# Fitting antibody loops to an M15 family peptidase

The target, an M15 family peptidase from Eubacteriales, has a tyrosine at the very end of its sequence. That ring belongs to a binding site that also takes in a short helical stretch and a run of residues rich in glycines and aromatics. Nothing here was measured: every structure and every effect on binding is a prediction.

Target sequence: MVSVEIPVWRLRNGQKVAGTAHVQVLSSIANDVKEIFTEIYNGPEQFPIESVGGYNWRSNGLGSNHSSGTAIDINPDANPQIDVDSTTVLVGNKWEPGVNPYSIGRDSDVVKAFGKHGWNWGAGFSRADMMHFDY

Starting antibody Fv: VH: QVQLVQSGAEVKKPGSSVKVSCKAFGGNFDIPQISWVRQAPGQGLEWMGRIITVNGTVNYAQKFQGRVTLIADKSTNTAYMELSSLRSEDTAVYYCAGTLFLPFTNAISIWGQGTMVTVSS VL: DIQMTQSPSSLSASVGDRVTITCRASQGVNGYLAWYQQKPEKAPKSLIYAANRLHSGVPSRFSGSGSGTDFTLTISSLQPEDFATYYCQQSYSRTWTFGGGTKVEIK

H: and L: mark the antibody's heavy and light chains, and residues without a prefix belong to the target. Numbering is sequential along each chain. Each mutant was built on the working design, the best one up to that point.

## The heavy-chain loops

With H:T57R and H:F104Y in place, predicted binding was much stronger than for the starting antibody, and this became the working design. In CDR-H2, H:Thr57 had only grazed Tyr135, whereas the longer arginine lay against it. In CDR-H3, H:Tyr104 kept the phenylalanine's contacts with Arg106, Ala123 and Gly124 but lost a backbone hydrogen bond to Gly124. L:Tyr92 also picked up contacts with Asn120 and Phe125. Neither substitution can be credited alone.

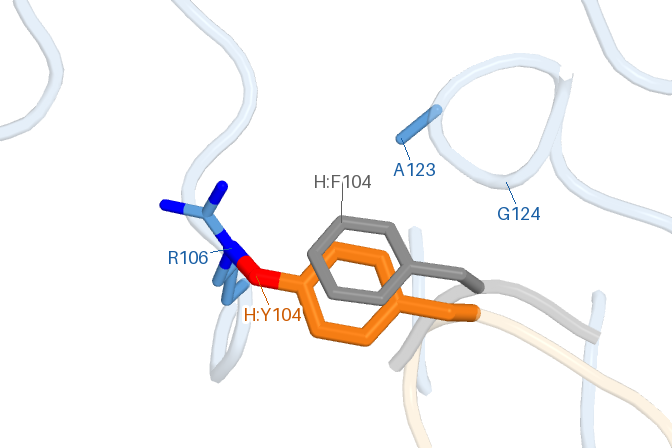
H:F104Y beside Arg106, Ala123 and Gly124, with the old side chain gray, the new one orange and target residues blue. The close-ups each come from a single predicted structure, whose polar contacts are dashed; only those that persist from model to model count as bonds in the text.

Next to the working design, the H:V54W mutant was predicted to bind far worse. The CDR-H2 valine had rested on His117, and with tryptophan the antibody could not be placed reliably. The indole may have been too bulky for that spot.

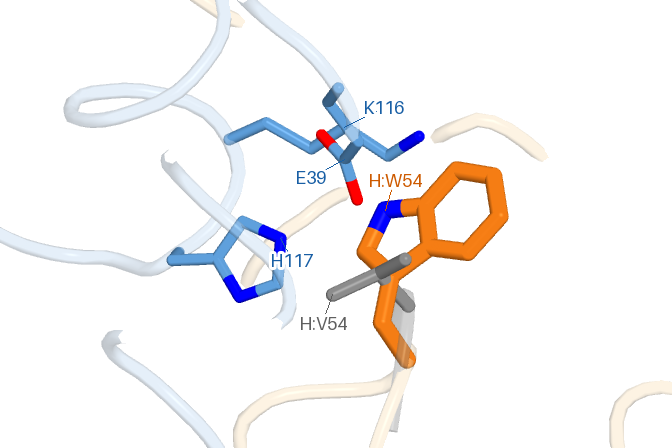
H:V54W with Glu39, Lys116 and His117.

H:R57Y sharply lowered computed affinity. The arginine had leaned on Tyr135, but the mutant had no dependable binding position. A rigid, neutral ring was perhaps a poor replacement for a flexible, positively charged side chain.

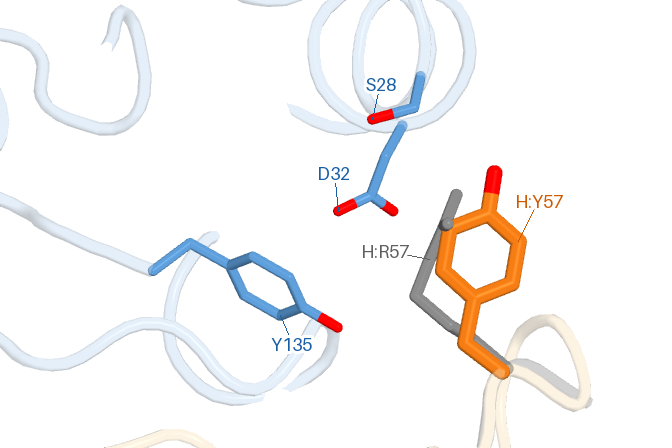
H:R57Y with Ser28, Asp32 and Tyr135.

With H:I52F and H:P103G, modelled binding was weaker. In CDR-H2, phenylalanine kept the isoleucine's contact with His117 and added Gly118. In CDR-H3, proline had sat against Trp121, while glycine only brushed it and Val111. Losing the proline's surface and stiffness could have outweighed the new contact, though the substitutions were not separated.

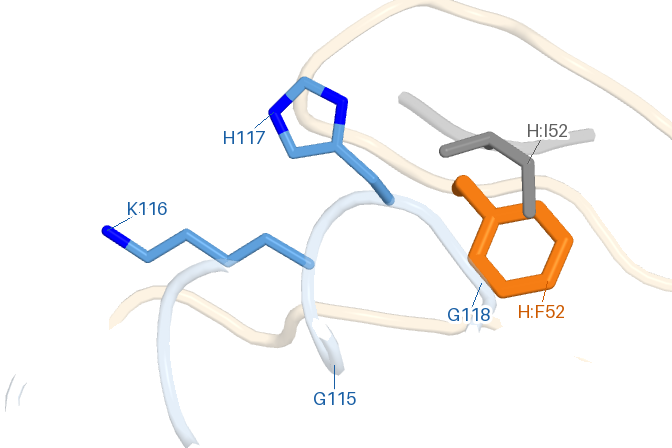
H:I52F with Gly115, Lys116, His117 and Gly118.

## CDR-L1 and the Phe125 loop

The mutant carrying L:G31K and L:Y32F was predicted to bind better and became the working design. L:Gly31 had made no consistent contact, whereas lysine formed a backbone-to-backbone hydrogen bond with Gly124. That bond does not use the lysine's charge, so any benefit may have come from shaping the loop.

L:Phe32 gave up the tyrosine's hydrogen bond to the Trp121 backbone, stayed against Asn120 and Phe125, and added Gly124. Elsewhere, L:Asn30 and L:Ser67 gained hydrogen bonds to Ser126, as did H:Asn106 to Trp119, while L:Tyr92 lost its bond to Asn65 and its packing against Asn120 and Phe125.

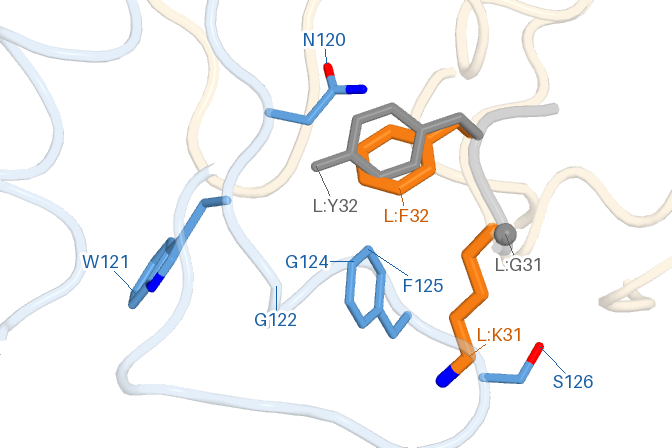
L:G31K and L:Y32F with Asn120, Trp121, Gly124, Phe125 and Ser126.

## Around the Lys112 helix and the C-terminus

Against this new baseline, H:R50L with H:F101S greatly reduced predicted affinity. H:Arg50 in CDR-H2 had skimmed Gly118 and Tyr135, and H:Phe101 in CDR-H3 had covered Val111 and Lys112. Neither replacement held a steady contact, and H:Arg57 and H:Asn59 both let go of Tyr135. Either the lost hydrophobic cover or the loosening around Tyr135 could have been responsible.

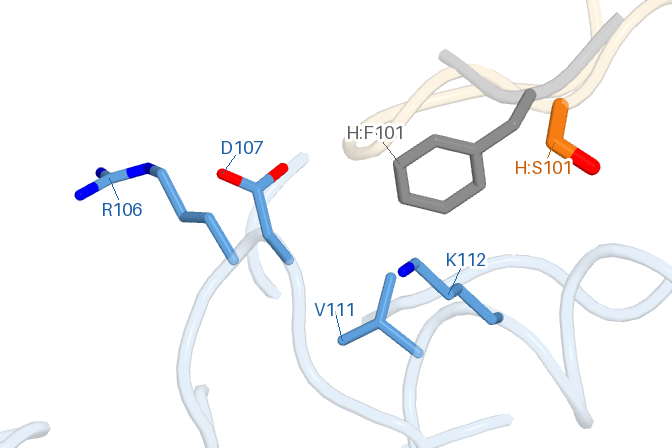
H:F101S with Arg106, Asp107, Val111 and Lys112.

With H:I52P and L:R94T in place, expected binding was much weaker. H:Ile52 had touched His117, while L:Arg94 in CDR-L3 had lain against Tyr135 and hydrogen-bonded to its backbone. No trustworthy complex emerged. Proline can distort a backbone and threonine lacks arginine's reach, so both were plausible causes.

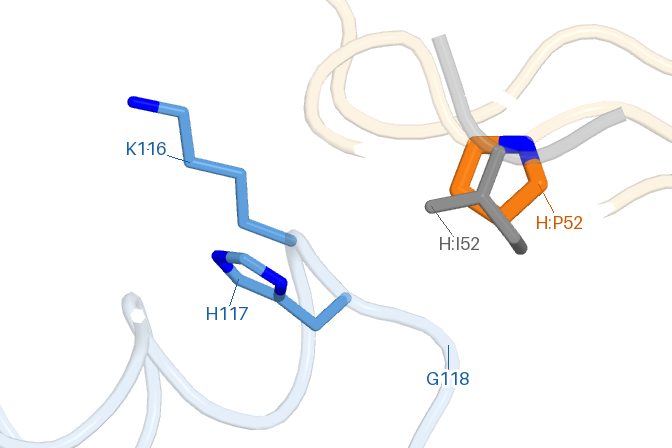
H:I52P with Lys116, His117 and Gly118.

The mutant combining H:F101E and L:Y92R was predicted to bind about as well as the working design and was not kept. Glutamate traded the phenylalanine's packing for a glancing touch on Lys112. In CDR-L3, L:Arg92 retained the backbone hydrogen bond to Asn120, settled against Phe125 and formed a salt bridge with Asp134. A loss on one side may have cancelled a gain on the other.

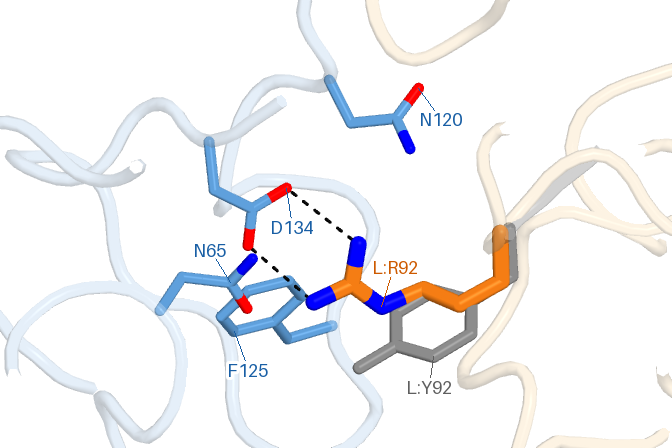
L:Y92R with Asn65, Asn120, Phe125 and Asp134.

L:R94V lowered computed affinity steeply. Valine still touched Tyr135 but lost the arginine's hydrogen bond to its backbone, and new contacts from H:Asn106 and L:Lys31 did not compensate. Because Tyr135 ends the modelled chain, its carboxylate would be a natural partner for a long, positive side chain.

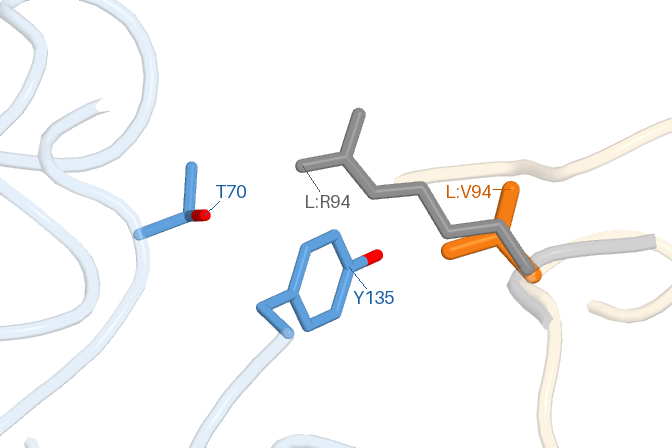
L:R94V with Thr70 and Tyr135.

## Facing Gly118, Asn120 and Phe125

With L:F32M, predicted binding was weaker. Methionine reached Asn120 and Phe125 but not Gly124, and the hydrogen bonds from L:Lys31 to Gly124 and H:Asn106 to Trp119 disappeared. A flat ring seemed to brace this region better than a flexible chain.

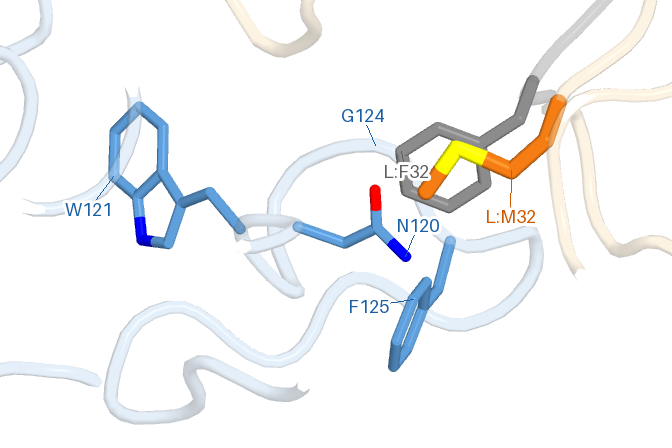
L:F32M with Asn120, Trp121, Gly124 and Phe125.

Compared with the working design, the H:R50H mutant was expected to bind far worse. It could not be positioned with confidence, and the arginine's faint contacts with Gly118 and Tyr135 do not explain so large a drop.

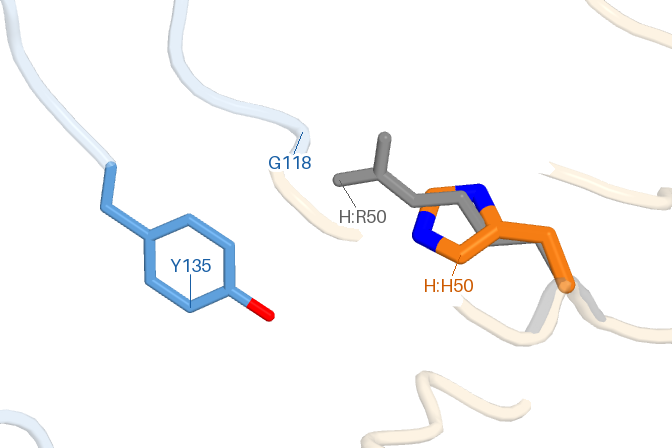
H:R50H, overlaid on the working design's pose, with Gly118 and Tyr135.

Together, L:N30I and L:S91R cut modelled affinity severely. L:Asn30 had rested on Phe125 and bonded to the Ser126 backbone, while L:Ser91 had just reached Asn120. The mutant's placement was uncertain. Isoleucine has no polar side-chain group, and arginine might have crowded a space suited to serine.

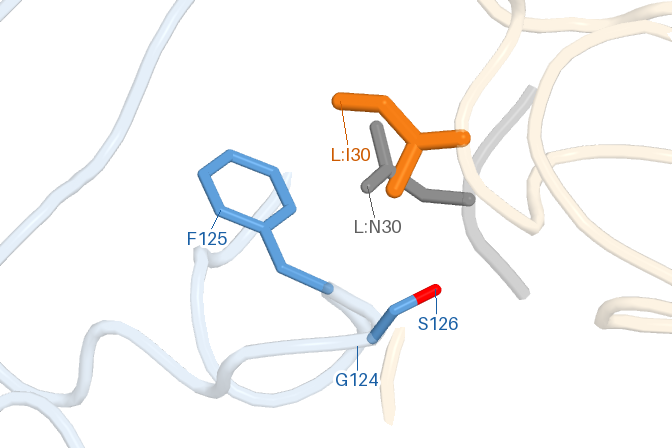
L:N30I with Gly124, Phe125 and Ser126.

With H:R50W and L:Y92D in place, predicted binding was far weaker. No reliable structure showed what became of the light contacts of H:Arg50 or the backbone bond from L:Tyr92 to Asn120. Aspartate might have been repelled by Asp134, but replacing H:Arg50 had already been costly on its own.

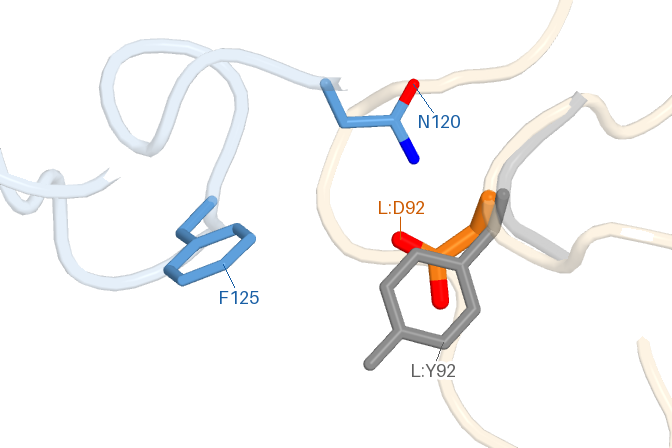
L:Y92D, overlaid on the working design's pose, with Asn120 and Phe125.

## CDR-H2, CDR-L3 and the nearby aspartates

The mutant with H:V54G and L:Y92L was computed to bind worse. Glycine gave up the valine's contacts with Lys116 and His117, while leucine preserved the backbone bond to Asn120. H:Asn55 switched its hydrogen bond from Asp32 to Glu35, and H:Arg57 gained a salt bridge to Asp32 and a bond to the His117 backbone. These polar contacts apparently did not make up for what was removed.

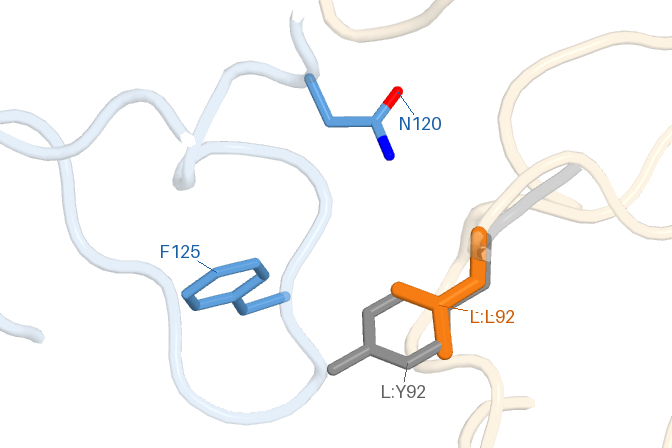
L:Y92L with Asn120 and Phe125.

Relative to the working design, H:I52V with H:R57D drastically lowered predicted affinity. H:Ile52 had met His117, and H:Arg57 had spanned Tyr135 and the Ser28 backbone. The mutant found no convincing fit. A short, negative side chain near Asp32 was a likely liability, though trimming the isoleucine may have contributed.

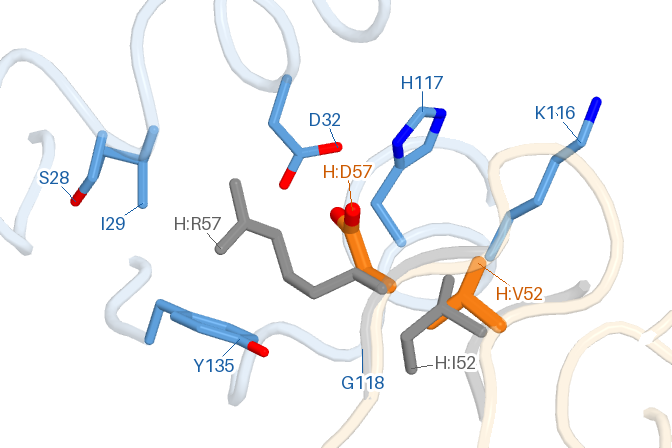
H:I52V and H:R57D, overlaid on the working design's pose, with Ser28, Asp32, His117 and Tyr135.

With L:Y92R alone, predicted binding was stronger, and the substitution was kept. Where tyrosine had offered only a backbone bond to Asn120, arginine again added packing against Phe125 and a salt bridge to Asp134, and L:Ser91 gained a backbone bond to Asn120. This implied that H:F101E had masked the benefit in the earlier pairing.

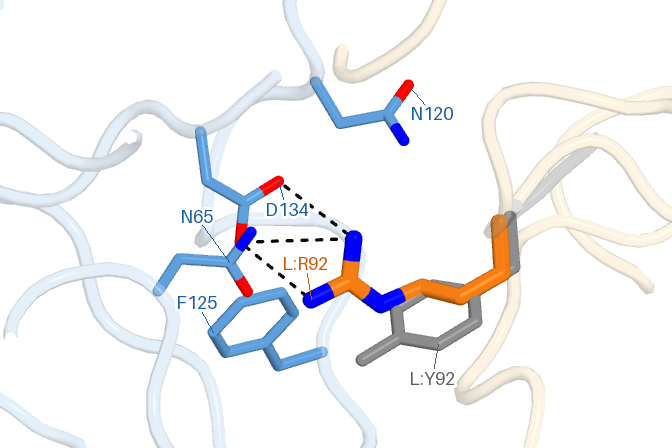
L:Y92R as a single substitution, with Asn65, Asn120, Phe125 and Asp134.

## The whole interface

That mutant was the best design overall, carrying H:T57R, H:F104Y, L:G31K, L:Y32F and L:Y92R. It was predicted to bind far better than the starting antibody, with moderate confidence in the modelled interface.

Final design: VH: QVQLVQSGAEVKKPGSSVKVSCKAFGGNFDIPQISWVRQAPGQGLEWMGRIITVNGRVNYAQKFQGRVTLIADKSTNTAYMELSSLRSEDTAVYYCAGTLFLPYTNAISIWGQGTMVTVSS VL: DIQMTQSPSSLSASVGDRVTITCRASQGVNKFLAWYQQKPEKAPKSLIYAANRLHSGVPSRFSGSGSGTDFTLTISSLQPEDFATYYCQQSRSRTWTFGGGTKVEIK

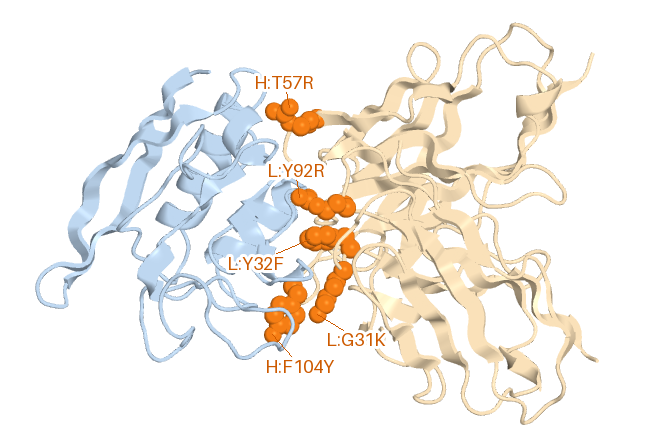
The final complex, with the target pale blue, the antibody pale orange and the substituted side chains as orange spheres.

The predictions favored long, positive side chains around the target's C-terminus: L:Arg92 at Asp134, and H:Arg57 and L:Arg94 at Tyr135. They also favored keeping H:Arg50, despite its sparse contacts. At Gly124 and Phe125, they preferred an aromatic L:Phe32, accompanied by hydrogen bonds from L:Asn30 and L:Lys31 to the target backbone. From Val111 to His117, the preferred cover was hydrophobic, with compact H:Ile52 and H:Val54 and the ring of H:Phe101, while H:Pro103 and H:Tyr104 met Arg106.

The predictions argued against replacing the arginines around Tyr135, putting a bulky ring at H:54, or removing the rings at H:101 and L:32. Acidic substitutions, and new glycines or prolines in the heavy-chain loops, also looked unfavorable, although that evidence came only from paired changes.